# Designing a minibinder for an F5/8 type C domain

The target, an F5/8 type C domain-containing protein from a Planctomycetaceae bacterium: MAGELTPLVLLPRYSTFVGTSTGGAGKEYVTIAMDVTEFERAILNCWRGKLLGTSPTFGLTFQESSDQQTWSTCAGTNVSAYDPGEETEGQASATISKQWFRVKVVLGGTAPAATCWAVGFLERRLS

The starting design, a 65-residue minibinder: DDDDDEYLIEFNINQDTDGEKILIVAYFKNDDLINYKASDAVEDGEIVTVRVYFKGDKVVIEITQ

Backbone model:
Amino acid sequence: MAGELTPLVLLPRYSTFVGTSTGGAGKEYVTIAMDVTEFERAILNCWRGKLLGTSPTFGLTFQESSDQQTWSTCAGTNVSAYDPGEETEGQASATISKQWFRVKVVLGGTAPAATCWAVGFLERRLS
Amino acid sequence: DDDDDEYLIEFNINQDTDGEKILIVAYFKNDDLINYKASDAVEDGEIVTVRVYFKGDKVVIEITQ
């Protein structure tokens, strides 16, 4: 049985991420850590707009930590780009087992840019 | 029609895994990202000036640090 659902805006509308124009390794960005002690799962609807740049890639990785120093990927599904020329929307879920939660945005390619949002719910732990 | 188009400028702060922050100034037409400018690294307390203006029919975004 699912616990109570608390609304979550992880990445608000018009969240925009860009990589460097000089190329190199992909650029990674993170959100501020959120205290999710009372929650066991995040259920998210994620959207990204058309990717800009040359051979661009875009992905969202959901991460957890006990101390905000060492971060690991939550169990569950991630979102990645399939067709850079079209927008994409999909669902993702993340199992929460630690106090701190964030999303990491990973961009690849030359001068990549994307706008996106990720919204949904945190599912409270059953007692 | 063009008169129904909606335009928006949004400011975003992006932070990498090392804690480095940059400012993104993004220009949208009907929710599509059509132009942007990214700053160099931004430090806490730094004043960043953003100028957005038209040069002809193009939007120009300038960031001064």

The site consisted of target strands carrying Thr16, Phe17, Val18, Tyr29 and Ala113, bordered by loop residues Arg13, Tyr14 and Leu52. The binder met it with three strands and a loop. Every structure and binding outcome here is a prediction from modeling, not a measurement.

## 1. D31H + Y36L

D31H + Y36L brought a large predicted loss against the starting design. Binder Asp31 had formed a salt bridge with target Arg13 and a hydrogen bond with Tyr14, while binder Tyr36 had rested on target Val18, Leu52 and Ala113. Removing that charge and ring may have weakened both patches, but no reliable pose emerged.

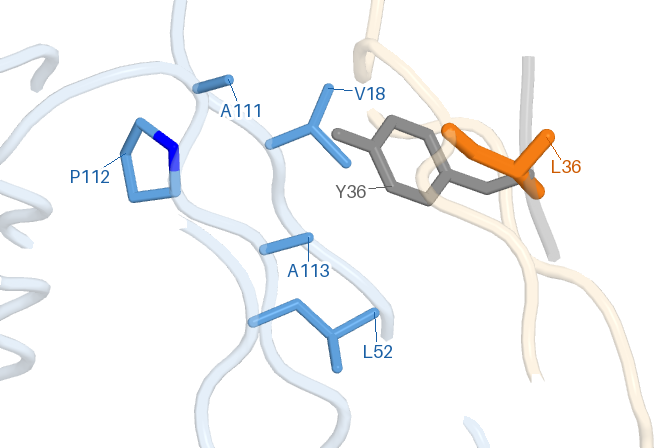
Y36L, overlaid on the earlier pose near Val18, Leu52 and Ala113, with the old side chain gray, the new one orange and target residues blue. Here and below, any dashes link polar atoms that lie close in one sampled model; a bond that most other predictions lack is treated as absent in the text.

## 2. N14M + T17H

With N14M + T17H, predicted binding was much weaker. In the binder's first strand, Met14 still touched target Phe17 and Tyr29 but lacked Asn14's hydrogen bond to the target's Thr16 backbone. Binder His17 gained a backbone bond with target Glu28, while binder Gln15 lost one with target Val30. Poorer anchoring of this strand may explain the result.

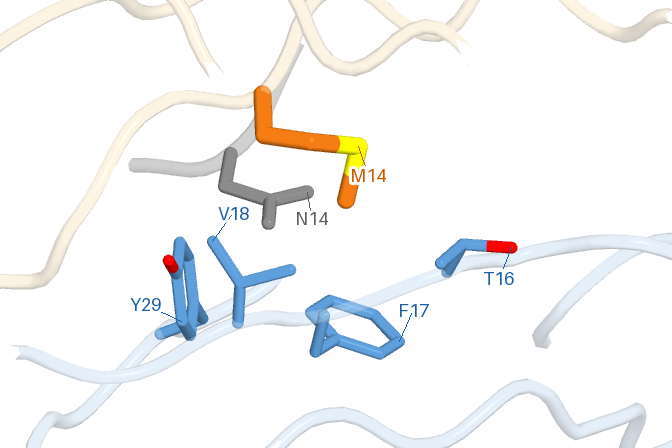
N14M beside target Thr16, Phe17 and Tyr29.

## 3. E10L + N12S + L33K

E10L + N12S + L33K produced a large predicted loss. Binder Glu10 had touched target Tyr14, binder Asn12 had bonded to the target's Thr16 backbone, and binder Leu33 had nestled against target Thr16, Leu52 and Ala114. Lysine plausibly suited that largely nonpolar patch poorly, though the model could not place this candidate with confidence.

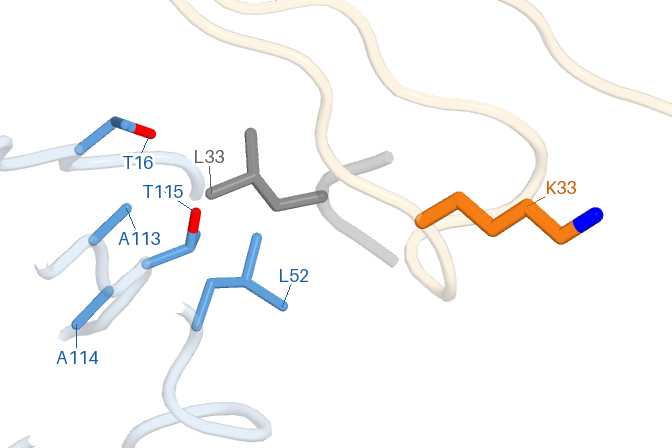
L33K near target Thr16, Leu52 and Ala114.

## 4. A26Q + D31Y

Predicted binding fell sharply with A26Q + D31Y. Binder Ala26 had sat against target Thr16, where glutamine might be crowded, and tyrosine could not reproduce binder Asp31's salt bridge. Without a dependable pose, both explanations remained tentative.

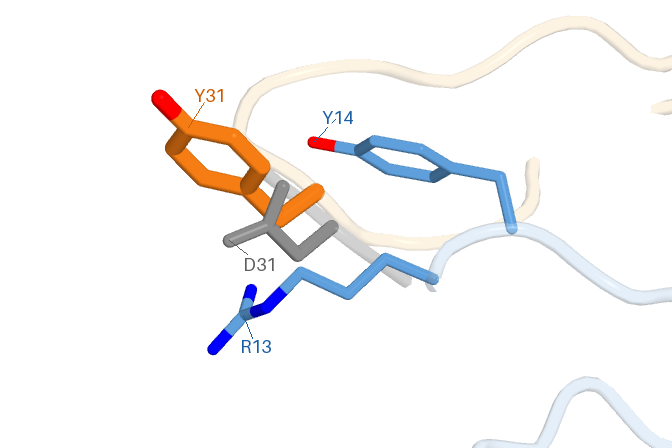
D31Y near target Arg13 and Tyr14.

## 5. D16R + T17A + F28L

D16R + T17A + F28L left predicted binding about the same, and the starting design remained the working design. Binder Arg16 traded a salt bridge with target Lys27 for a hydrogen bond to Thr20 and contact with Tyr29. Binder Ala17 bonded to target Glu28, backbone to backbone, while binder Leu28 kept target Thr115 but lost Tyr14. Binder Asp31's salt bridge also vanished, suggesting that other contacts could compensate for both ion pairs.

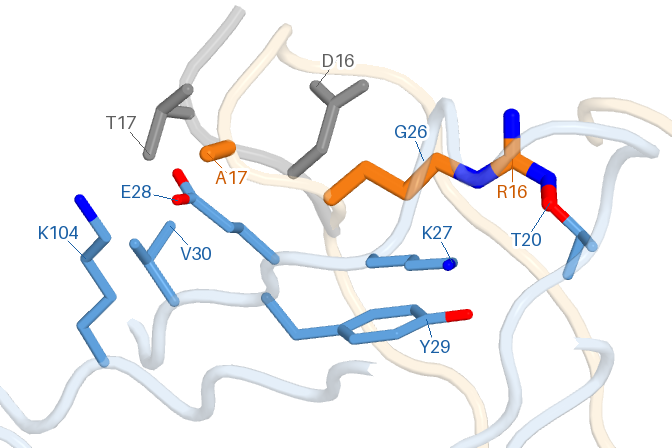
D16R + T17A near target Thr20, Lys27, Glu28 and Tyr29.

## 6. D16V + A26T

D16V + A26T gave a large predicted loss. Binder Val16 touched target Tyr29 instead of pairing with Lys27. Binder Thr26 still met target Thr16, but binder Asn12 and Leu33 lost their contacts with it. The branched threonine may have disturbed a close fit.

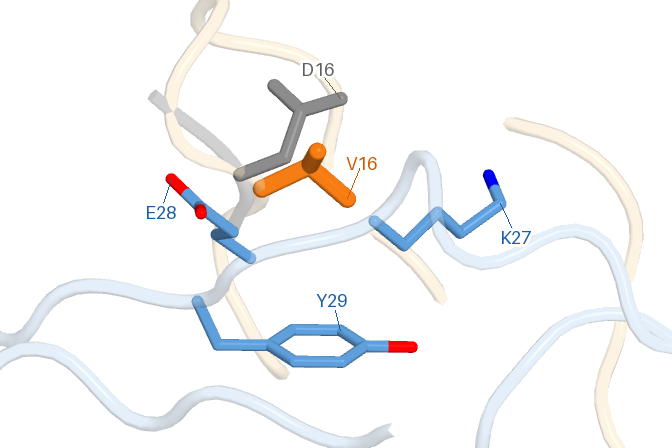
D16V beside target Lys27 and Tyr29.

## 7. N12S + D31M

For N12S + D31M, predicted binding was weaker. The shorter binder Ser12 only grazed target Thr16, losing asparagine's hydrogen bond. Binder Met31 lay against target Arg13, Tyr14 and Trp47, but that packing apparently did not repay the missing polar interactions.

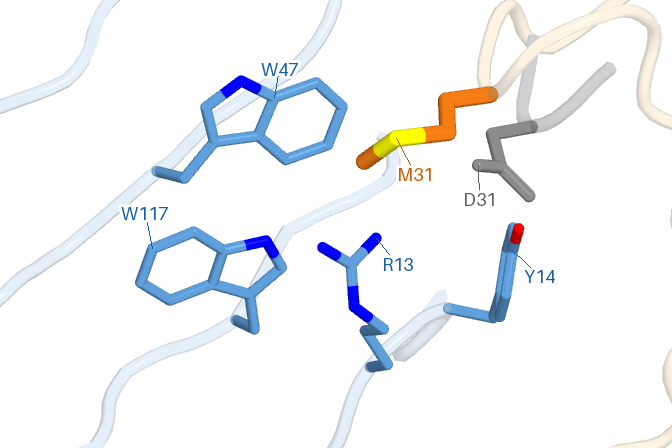
D31M among target Arg13, Tyr14 and Trp47.

## 8. L8A + E10Q

L8A + E10Q led to a predicted loss. Both first-strand binder positions still touched target Tyr14, although binder Asp31 stopped packing against it. Alanine may have covered the ring less well than leucine.

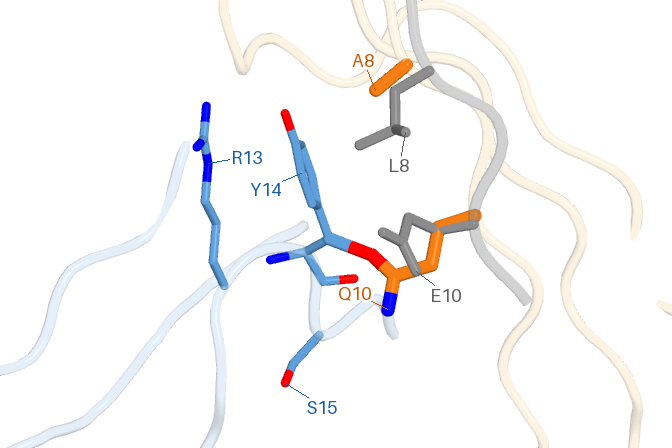
L8A + E10Q beside target Tyr14.

## 9. N14W + T17V + K55D

N14W + T17V + K55D yielded a predicted gain and became the working design. Binder Trp14 preserved the bond to the target's Thr16 backbone and extended its packing beyond Phe17 and Tyr29 to Leu11 and Ser15. Tryptophan's broad ring and NH donor probably suited this spot.

Binder Val17 added a backbone bond with target Glu28, as unsuccessful candidates also had, and binder Tyr36 bonded to the target's Ala111 backbone. Binder position 55 made no lasting contact before or after.

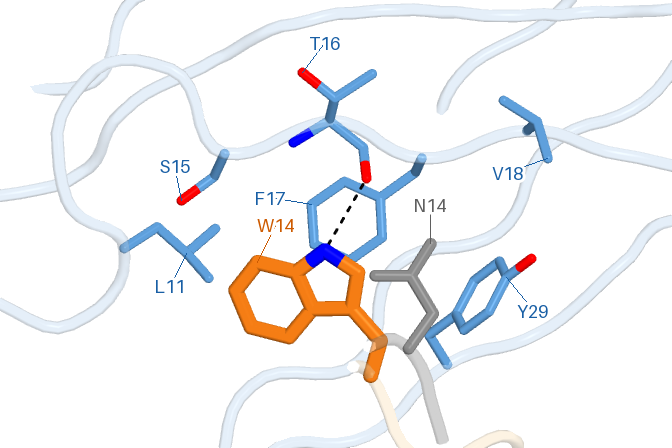
N14W among target Leu11, Ser15, Thr16, Phe17 and Tyr29.

## 10. E10D + L33P + Y36F

After E10D + L33P + Y36F, predicted binding was far weaker. No trustworthy pose was found. Proline may have distorted the binder's third strand, where Leu33 had packed, and phenylalanine lacked the hydroxyl with which Tyr36 could reach target Ala111. The mutation at binder position 10 shortened a side chain beside target Tyr14.

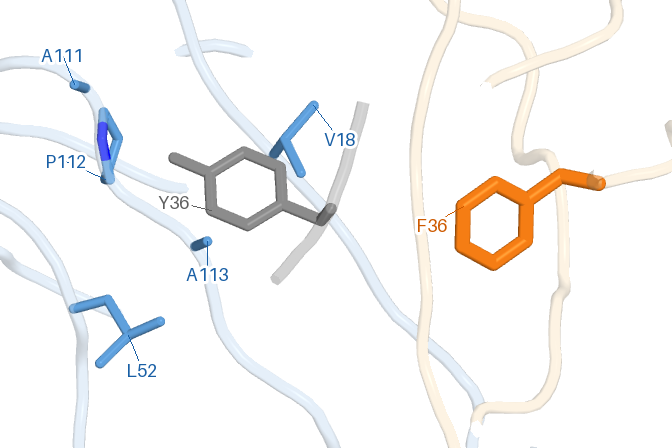
Y36F, overlaid on the earlier pose near target Val18, Leu52, Ala111 and Ala113.

## 11. D16E + F28G + D31N

D16E + F28G + D31N resulted in a large predicted loss. Glycine removed the binder ring that had touched target Tyr14 and Thr115, asparagine removed the charge facing target Arg13, and glutamate lengthened the partner of target Lys27. The pose was too uncertain to show which mattered.

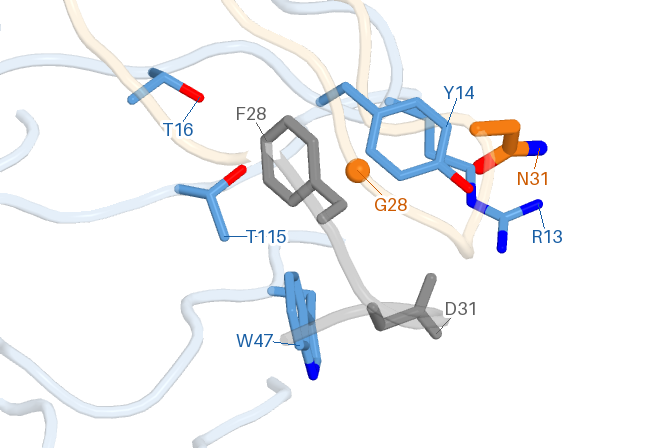
F28G + D31N, overlaid on the earlier pose near target Arg13, Tyr14 and Thr115.

## 12. E10A + E20D

Predicted binding was stronger with E10A + E20D, making this the working design. Binder Ala10 only brushed target Tyr14, where glutamate had packed, while binder Asn12 gained a hydrogen bond to that tyrosine's backbone. Trimming the side chain may have let the strand settle closer. Binder position 20 had no steady contact in either form.

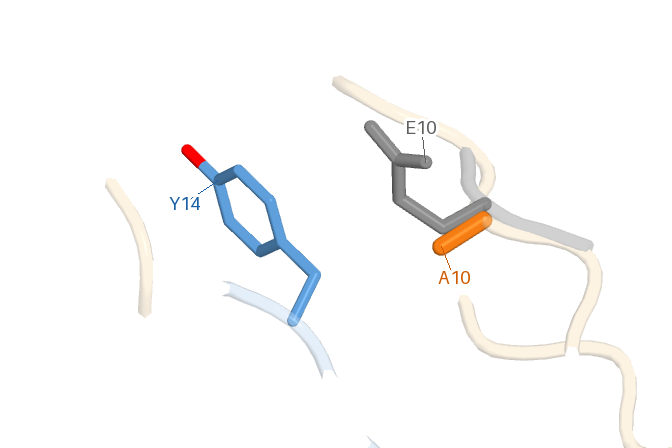
E10A beside target Tyr14.

## 13. I24E + L33F + Y36F

I24E + L33F + Y36F caused a large predicted loss. Binder Ile24 had covered target Thr16, Phe17, Val18 and Tyr29. Glu24 made hydrogen bonds there, including to the Phe17 and Val18 backbones, but burying its charge probably cost more than they returned. Both new binder phenylalanines retained their predecessors' packing partners.

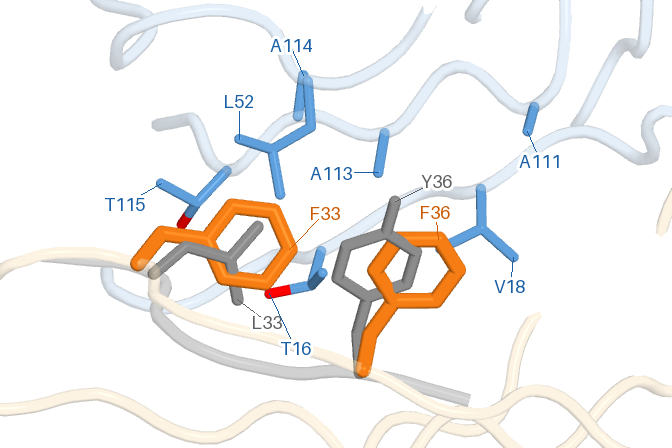
L33F + Y36F against target Thr16, Val18, Leu52 and Ala113.

## 14. F28H + N35K

F28H + N35K delivered a predicted gain and was carried forward. Binder His28 kept phenylalanine's contacts with target Tyr14 and Thr115 and added a hydrogen bond to Thr115. A polar ring seemed well matched to that threonine, although the mutation was not tested alone. Binder position 35 stayed without a persistent contact.

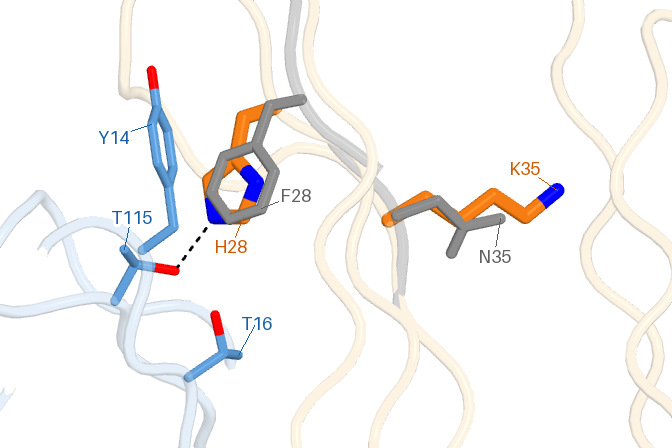
F28H + N35K, with target Tyr14, Thr16 and Thr115.

## 15. W14F + D31P + L33T

With W14F + D31P + L33T, predicted binding dropped steeply. Binder Phe14 lost target Leu11 and the Thr16 backbone bond, binder Pro31 gave up target Arg13, Tyr14 and Trp47, and binder Thr33 made no stable contact. Damage at several patches probably added up.

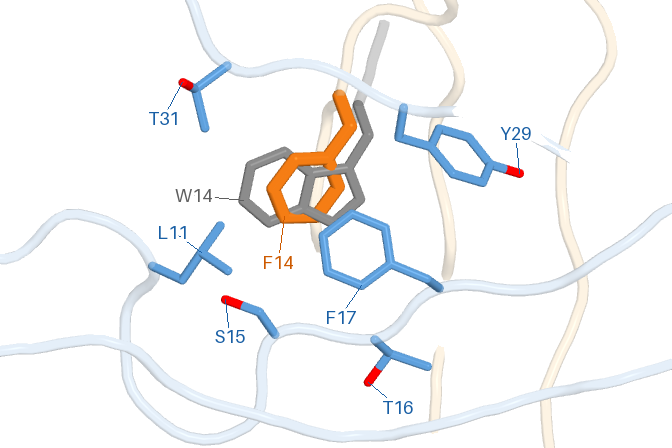
W14F near target Leu11, Thr16, Phe17 and Tyr29.

## 16. W14V + H28F

W14V + H28F showed a large predicted loss. Binder Val14 reached only target Phe17 and Tyr29, binder Phe28 could not hydrogen-bond to target Thr115, and binder Asn12 lost its bond to the target's Tyr14 backbone. Since earlier working designs had accommodated Phe28, losing tryptophan was probably the greater cost.

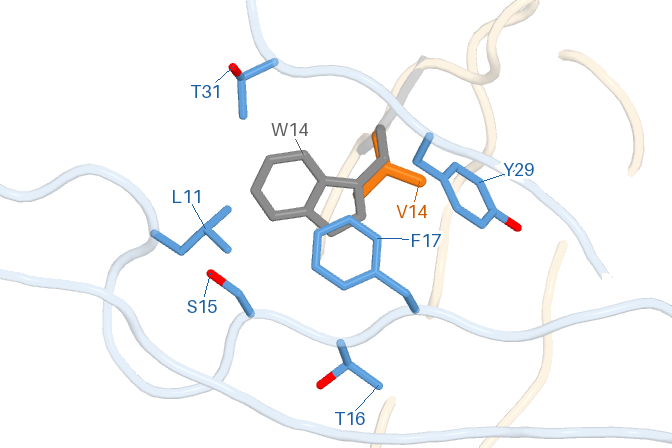
W14V near target Leu11, Ser15, Phe17 and Tyr29.

## What this target wants

Candidate 14 was best overall, combining E10A + N14W + T17V + E20D + F28H + N35K + K55D. Its modeled interface was confident, and its predicted binding was far stronger than at the start.

The final sequence: DDDDDEYLIAFNIWQDVDGDKILIVAYHKNDDLIKYKASDAVEDGEIVTVRVYFDGDKVVIEITQ

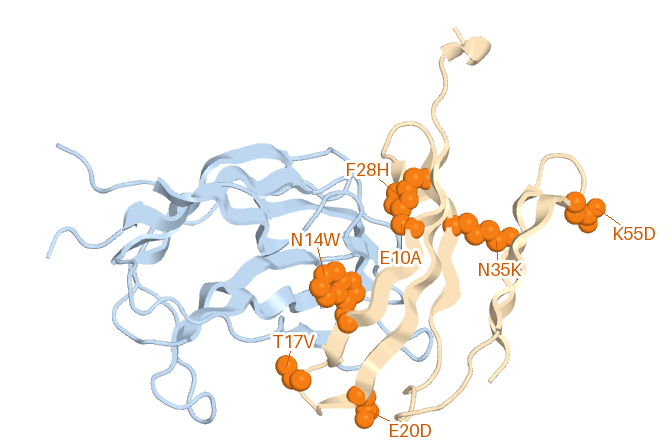
The final complex, with the target pale blue, the binder pale orange and side chains changed from the start as orange spheres.

The predictions favored side chains that both packed and hydrogen-bonded: binder Trp14 beside target Phe17 and the Thr16 backbone, binder His28 at target Thr115, and binder Tyr36 over target Val18 and Leu52. Binder Asn12 bonded to the target backbone, and binder Gln15 and Val17 paired with it through their own backbones.

Around these, the models preferred nonpolar binder Leu8, Ile24 and Leu33, with small residues at 10 and 26. Binder Asp16 and Asp31 complemented target Lys27 and Arg13, although those salt bridges appeared replaceable.

Most mutations came in groups, so individual lessons remained inferences. The predictions argued against charge at binder positions 24 and 33, proline at 31 or 33, extra bulk at 26, and side chains at 12 or 14 unable to bond to the target's backbone.